Student: The target is a protease inhibitor I42 family protein from Hyphomicrobiales: MRALSACLLLAAAMLTAAGAKADAADQTLQLTVGQEAAIELEENPSTGYQWTIDARAGVNASILRITDRGFSRNADGKRLLGAPGIHRWSIAATSAGSASVTFVYRRSWEATPVRRHQVTVQAVAR

The starting binder is a nanobody, numbered sequentially along its chain: DVQLVESGGGLVQPGGSLRLSCAASESIFSLFSMAWYRQGPGEQRELVAVITLFGSINYADSVKGRFTISRDNAKNMVYLLMSNLRPEDTAVYYCNRLVGGPWGQGTQVTVSS

Structure prediction before any mutation:
Amino acid sequence: MRALSACLLLAAAMLTAAGAKADAADQTLQLTVGQEAAIELEENPSTGYQWTIDARAGVNASILRITDRGFSRNADGKRLLGAPGIHRWSIAATSAGSASVTFVYRRSWEATPVRRHQVTVQAVAR
Amino acid sequence: DVQLVESGGGLVQPGGSLRLSCAASESIFSLFSMAWYRQGPGEQRELVAVITLFGSINYADSVKGRFTISRDNAKNMVYLLMSNLRPEDTAVYYCNRLVGGPWGQGTQVTVSS
């Protein structure tokens, strides 16, 4: 008599994570130099996942100023313990040109991200 | 700026069906879990259905088995198929990101004999 498929429960949890490779729509921003824009990404810290910048995937990123504005939950939905919220950054170009930054969503103890989001900035001089 | 436009509401008889649509103006729509909410007369807005950014779905108990949420990320659309409608389903229906954001004008659903 097998006690149950307790080992299968762990495998099932891993299968759902492995199958969810969906690139979010990439984003293009048209900015003038020095104009700030907000980047908002859904994040659920209770799952261990967080968004970070993949520095190696950026293109011409030295012309971008990116500021981490932090994480918050919507006050209207606060009753949902463990609910997702929004991680915000501001982004601006310091000179004219085209550049990109790539965000990745992963747990800090896992190597492979489950989502990526590329933001391309096309900046014109003032 | 995310702008959300609800449509597809109307007057239906009990037992009828409606399909609501939600169009988002931004291509970043697929980055968020989306939800349908409703607000009946004199009531607070309540969560009706959720579709997460990974495709998991949840319903309020009052609509489970009668409503179906879906999304089309390529078209930046979220849908709510409502079947077997009841008078208590009468409300203005709104879509939004589960994490919140600006509200649209909503679409009125009225179920009356």
């Amino acid at each position: 008599m097998r006690a149950l498929s307790a080992c299968l429960l762990l495998a099932a949890a891993m299968l759902t994570a492995a199958g969810a490779k969906a690139d979010a729509a990439d984003q293009t921003l048209q900015l003038t130099v020095g104009q700030e824009a907000a980047i908002e990404l859904e994040e659920n810290p209770s799952t261990g996942y967080q968004w970070t910048i993949d520095a190696r995937a950026g293109v011409n990123a030295s012309i971008l100023r990116i500021t981490d504005r932090g994480f918050s939950r919507n006050a209207d939905g606060k009753r949902l313990l463990g609910a997702p919220g929004i991680h915000r950054w501001s982004i601006a170009a310091t000179s004219a040109g085209s550049a990109s930054v790539t965000f990745v969503y992963r747990r800090s103890w896992e190597a492979t991200p489950v989502r990526r989001h590329q933001v391309t900035v096309q900046a014109v001089a003032r | 700026d995310v702008q959300l436009v609800e449509s597809g509401g109307g007057l239906v008889q009990p037992g009828g069906s409606l399909r609501l649509s939600c169009a988002a103006s931004e291509s970043i729509f697929s980055l968020f879990s989306m939800a349908w909410y409703r607000q009946g007369p004199g009531e607070q807005r309540e969560l009706v259905a959720v579709i997460t950014l990974f495709g998991s779905i949840n319903y309020a108990d009052s609509v489970k088995g009668r409503f179906t949420i879906s999304r089309d990320n390529a078209k930046n659309m979220v849908y709510l198929l409502m079947s077997n409608l009841r008078p208590e389903d009468t409300a203005v229906y709104y879509c939004n990101r589960l994490v919140g954001g600006p509200w649209g004008q909503g679409t009125q659903v009225t179920v009356s004999s």

Where do they meet?

Tutor: The binder's three CDR loops cover target strands bearing Glu40 to Glu42, Tyr105, Arg115 and His117, with helical Ala24 and Ala25 and loop residue Pro84 nearby. Every complex and binding outcome here is computed, not measured.

Student: In CDR1, binder Leu31 rests against target Ala24 and His117. Would predicted binding be better or worse after Leu31 to Ile?

Tutor: Neither, it should be similar, so the starting design remains our baseline. The pose shifts, and Ile meets target Ala25, Leu41, Trp51 and His117. This largely nonpolar patch seems to accept either isomer.

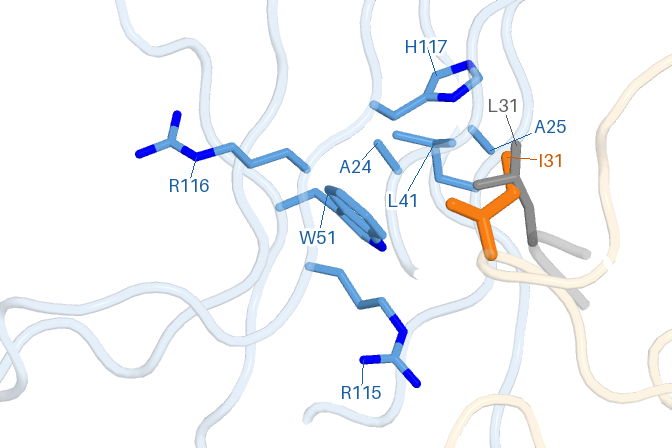
Leu31 to Ile near target Trp51 and His117, with the old side chain gray, the new one orange and target residues blue. Dashes in these pictures mark polar contacts in a single prediction; the discussion ignores those that don't recur across predictions.

Student: Binder Ser30, also in CDR1, hydrogen-bonds to target Ala25's backbone and, through its own backbone, to Arg115. True or false: Ser30 to Arg would cost some binding.

Tutor: False; binding is predicted to hold, and the baseline stands. Arg only grazes target Ala24, suggesting those bonds contribute little.

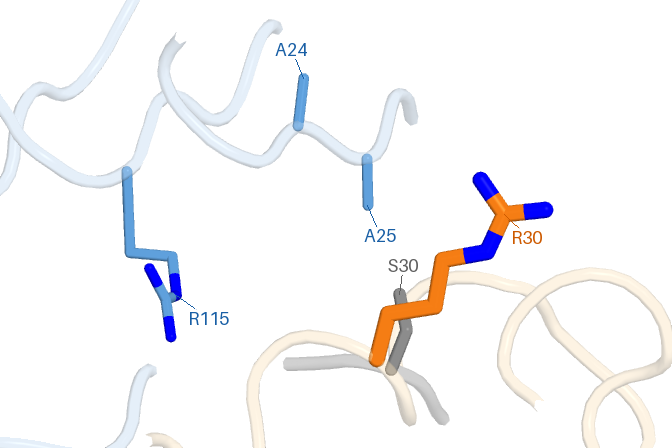
Ser30 to Arg near target Ala24, Ala25 and Arg115.

Student: CDR1's Ser33 hydrogen-bonds to target Glu42 through both backbone and side chain. What would you anticipate from Ser33 to Ala?

Tutor: A steep predicted decline, with no reliable pose. Ala removes just the hydroxyl, so its bond to Glu42 probably matters greatly.

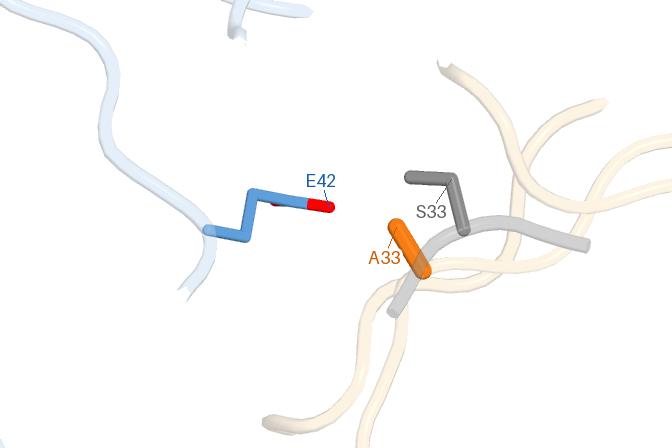
Ser33 to Ala beside target Glu42.

Student: Next door, binder Phe32 lies along target Glu40, Leu41 and Glu42. Better or worse after Phe32 to Trp?

Tutor: Better, by prediction, and this becomes the baseline. In an adjusted pose, Trp keeps those partners and adds target Ile86. Its larger ring probably buries more of the strand surface.

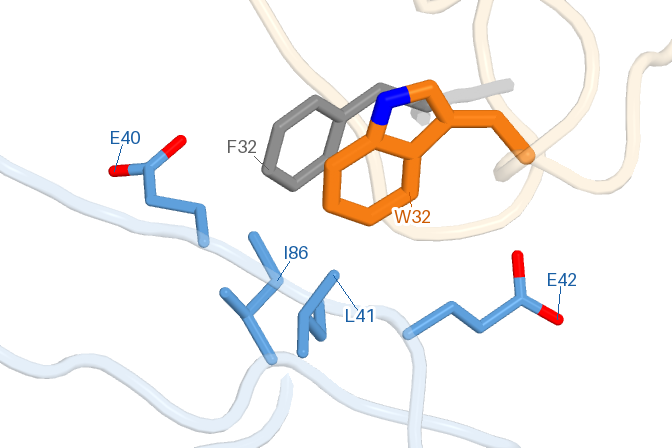
Phe32 to Trp among target Glu40, Leu41, Glu42 and Ile86.

Student: In CDR2, Leu53 makes a backbone hydrogen bond to target Arg115. True or false: Leu53 to Asn would weaken binding.

Tutor: True, predicted binding falls sharply, and no convincing pose emerges. Asn could make the same backbone bond, so the trouble is likely a polar amide replacing a hydrophobic side chain.

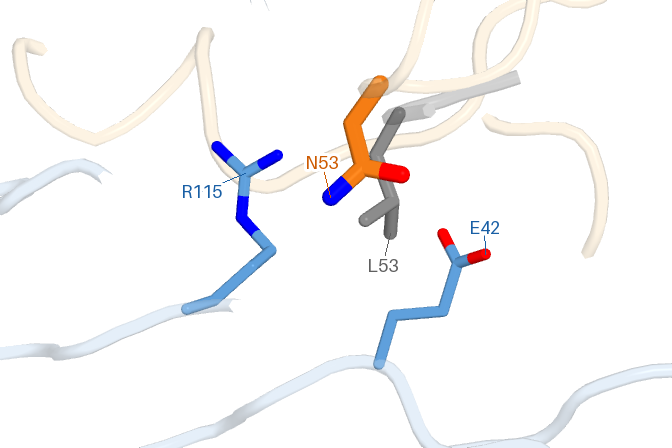
Leu53 to Asn, overlaid on the baseline pose, near target Glu42 and Arg115.

Student: Binder Trp32 now covers target Glu40 to Glu42 and Ile86. What do you expect from Trp32 to Asn?

Tutor: A large predicted loss, leaving the pose uncertain. A small polar group presumably cannot replace the ring's broad packing.

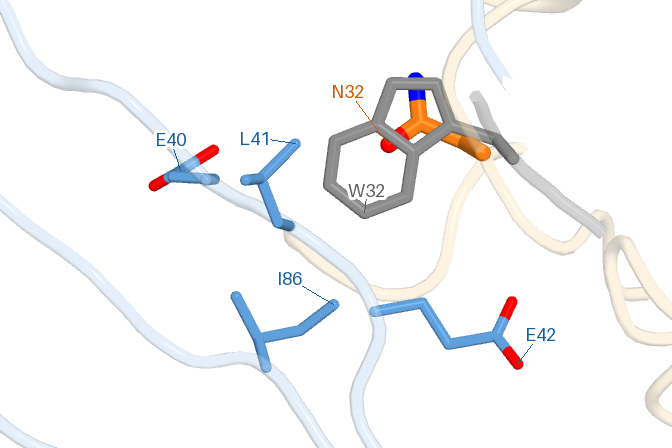
Trp32 to Asn by target Glu40, Leu41, Glu42 and Ile86.

Student: Binder Ser33 still has both bonds to target Glu42. Better or worse after Ser33 to Phe?

Tutor: Far worse, the prediction says, without a dependable pose. Phe offers the carboxylate no hydrogen-bond donor and may crowd it too.

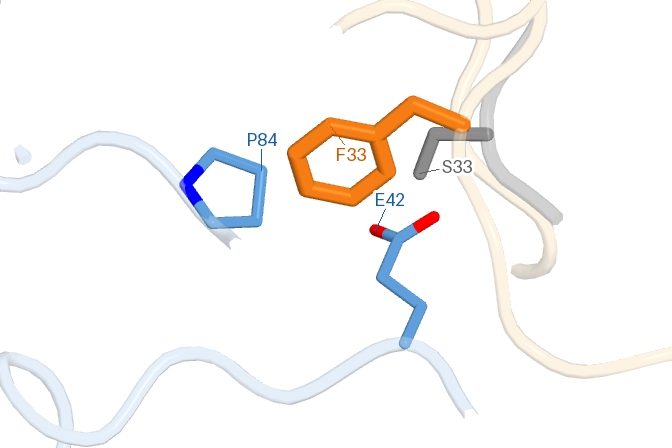
Ser33 to Phe, overlaid on the baseline pose, near target Glu42 and Pro84.

Student: CDR2's Phe54 sits against target Tyr105, Val114 and Arg115. True or false: Phe54 to Gln would cost binding.

Tutor: True, binding is predicted to drop. Gln finds no lasting contact and the pose moves. Binder Leu53 loses its bond to target Arg115, and CDR3's Val99 leaves target Glu42. Nonpolar packing at 54 seems to steady the wider interface.

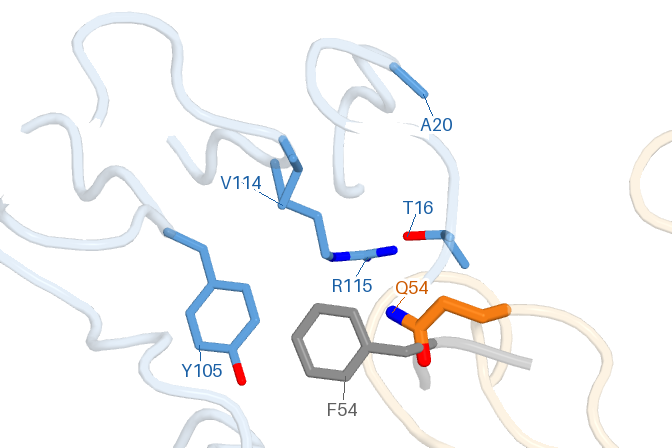
Phe54 to Gln near target Tyr105, Val114 and Arg115.

Student: In this baseline, binder Ser30 only brushes target Ala25 and Arg115. What would you anticipate from Ser30 to Tyr?

Tutor: Essentially no predicted change, so Ser stays. Tyr leans on target Ala25 and hydrogen-bonds to its backbone, to His117 and, through its own backbone, to Arg115. But the pose shifts and binder Leu31 loses Ala25, perhaps offsetting the gains.

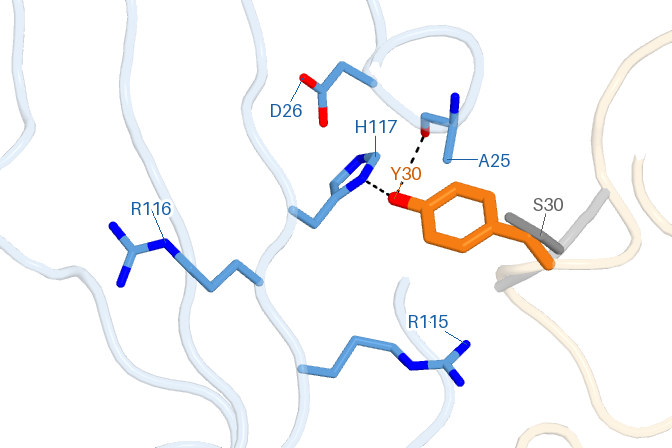
Ser30 to Tyr near target Ala25, Arg115 and His117.

Student: The baseline's Leu31 touches target Ala25 and His117. Better or worse after Leu31 to Pro?

Tutor: Worse, according to the prediction. The binder resettles, with Pro scarcely reaching target Arg115. Its short ring probably underfills the patch and may constrain the loop.

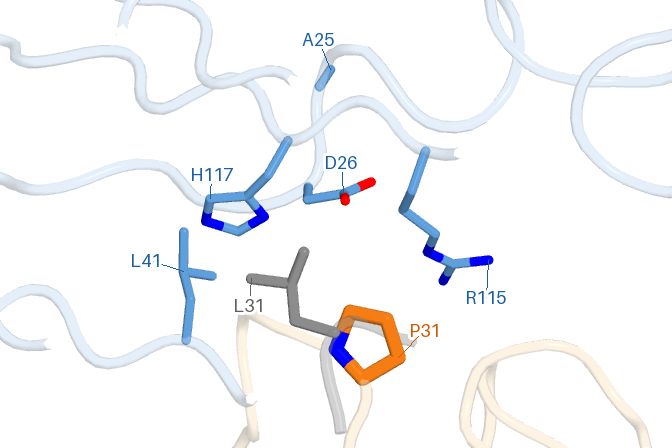
Leu31 to Pro near target Ala25, Arg115 and His117.

Student: Back to binder Trp32, spanning target Glu40 to Glu42 and Ile86. True or false: Trp32 to Ala would cost binding.

Tutor: True, the predicted loss is large, with no trustworthy pose. Since nonpolar Ala fares poorly just as Asn does, this site apparently needs a big side chain.

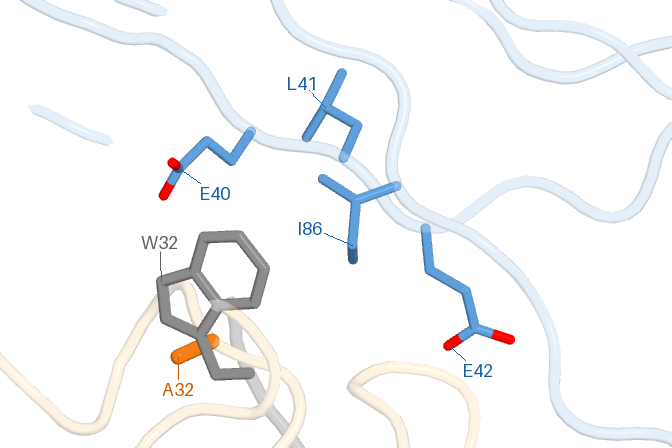
Trp32 to Ala by target Glu40, Leu41, Glu42 and Ile86.

Student: Binder Phe54 still contacts target Tyr105, Val114 and Arg115. What do you expect from Phe54 to Ile?

Tutor: A predicted improvement, which joins Trp32 in the baseline. Ile nestles against target Tyr49, Tyr105 and Val114, while binder Leu53 gains Tyr105. Unlike Gln, Ile is hydrophobic, and its compact shape may suit the tyrosines better than a ring does.

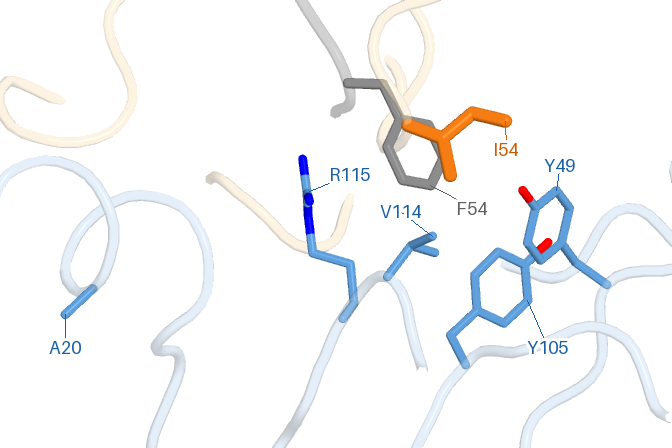
Phe54 to Ile among target Tyr49, Tyr105 and Val114.

Student: Binder Ser33 remains doubly bonded to target Glu42. Better or worse after Ser33 to Arg?

Tutor: Much worse, as modelled, with no credible pose. Opposite charges attract, but Arg is probably too long for a spot where the binder's backbone already meets Glu42.

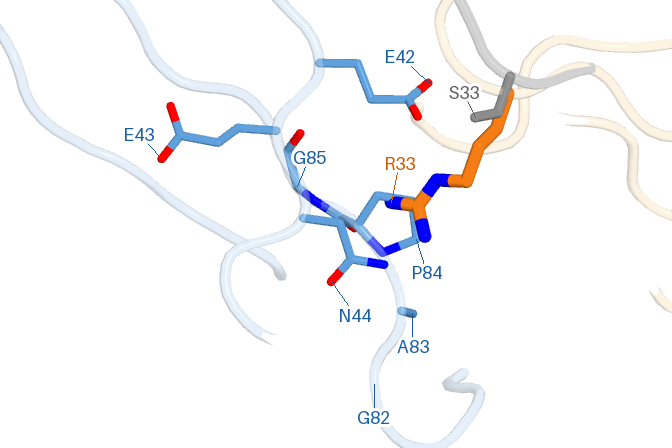
Ser33 to Arg, overlaid on the baseline pose, near target Glu42, Asn44 and Pro84.

Student: Binder Leu31 now touches target Ala25, Trp51 and His117. True or false: Leu31 to Tyr would cost binding.

Tutor: True, predicted binding weakens. Tyr instead lies against target Asp26 and hydrogen-bonds to it. That seemingly cannot repay leaving the patch that Leu and Ile both fill.

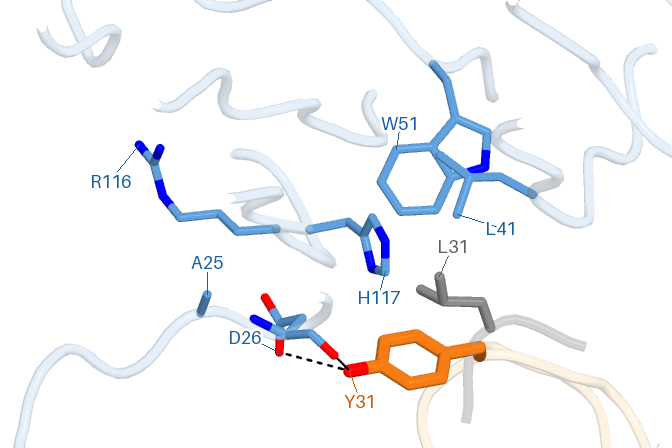
Leu31 to Tyr near target Ala25, Asp26, Trp51 and His117.

Student: What would you anticipate from Ser33 to His, given the serine's two bonds to target Glu42?

Tutor: A severe predicted decline. His keeps only the backbone bond and touches target Pro84. The pose shifts: CDR3's Arg97 gains a salt bridge with target Glu42, but binder Trp32 loses target Glu40 and Leu41. The extra bulk likely displaces that neighboring ring.

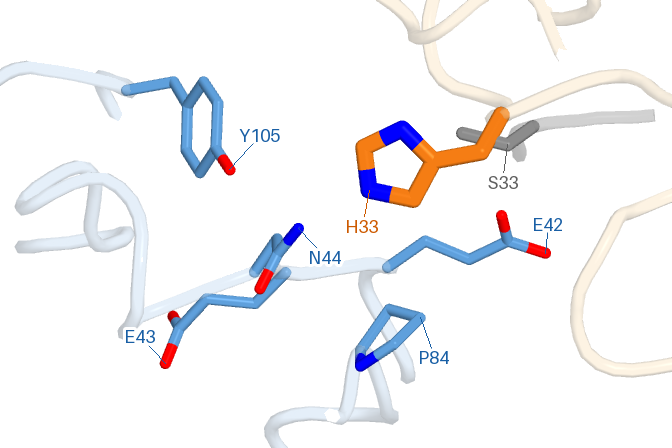
Ser33 to His near target Glu42 and Pro84.

Student: Binder Leu53 contacts target Glu42 and Tyr105, with its backbone bonded to Arg115. Better or worse after Leu53 to Phe?

Tutor: Better, the prediction says, so Phe53 enters the baseline. It keeps those contacts and adds packing against target Trp51 and Arg115, while binder Trp32 regains target Ile86. The ring probably fills this partly aromatic site more fully, whereas Asn offers little nonpolar surface.

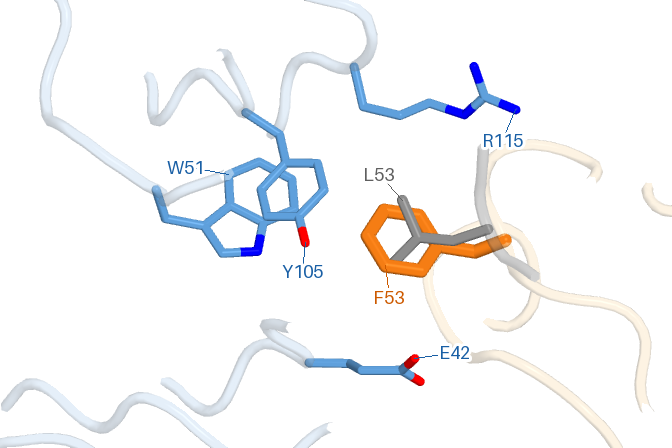
Leu53 to Phe among target Glu42, Trp51, Tyr105 and Arg115.

Student: With Phe53 present, binder Ser33 keeps both bonds to target Glu42. True or false: Ser33 to Arg would cost binding in this setting.

Tutor: True, predicted binding again drops steeply, with no settled pose. Fuller packing nearby apparently cannot compensate for replacing the serine.

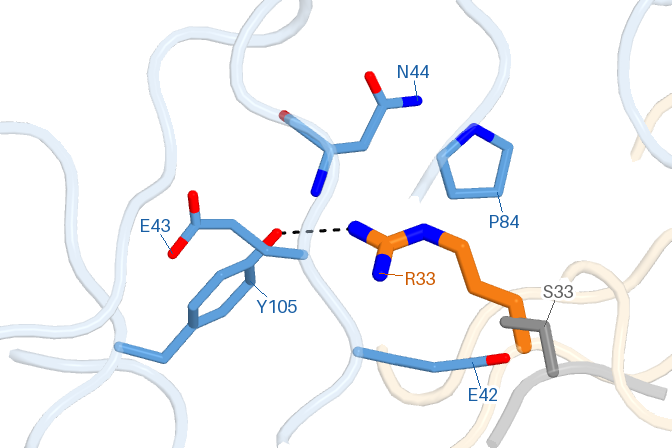
Ser33 to Arg in the Phe53 design, overlaid on the baseline pose, near target Glu42, Pro84 and Tyr105.

Student: Which design comes out best?

Tutor: The one combining Phe32 to Trp, Leu53 to Phe and Phe54 to Ile. It has a confidently modelled interface and is predicted to bind far better than the start: DVQLVESGGGLVQPGGSLRLSCAASESIFSLWSMAWYRQGPGEQRELVAVITFIGSINYADSVKGRFTISRDNAKNMVYLLMSNLRPEDTAVYYCNRLVGGPWGQGTQVTVSS

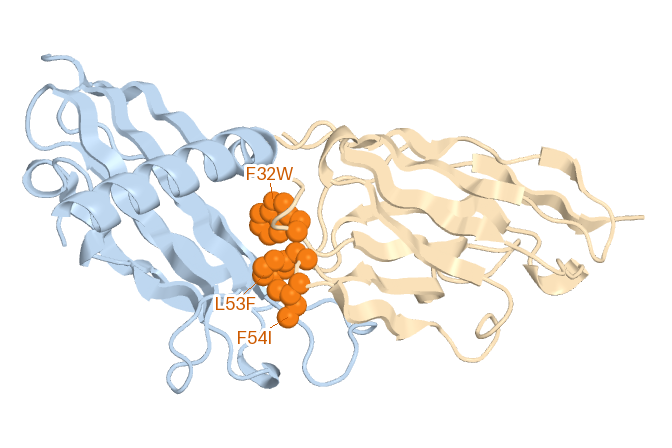
The final complex, with the target pale blue, the binder pale orange and the substituted side chains as orange spheres.

Student: So what does this target want from a binder?

Tutor: The predictions favor serine at binder position 33, bonded twice to target Glu42, beside a large aromatic at 32 covering target Glu40 to Glu42 and Ile86. They favor Phe at 53, against target Trp51, Tyr105 and Arg115, and a compact hydrophobe at 54, by target Tyr49 and Tyr105. Position 31 suits Leu or Ile, while 30 is tolerant. Binder Leu98 and Val99 contact the target around Pro84, though no round tests them.

The predictions argue against replacing Ser33, shrinking 32, putting polar amides at 53 or 54, and using Pro or Tyr at 31.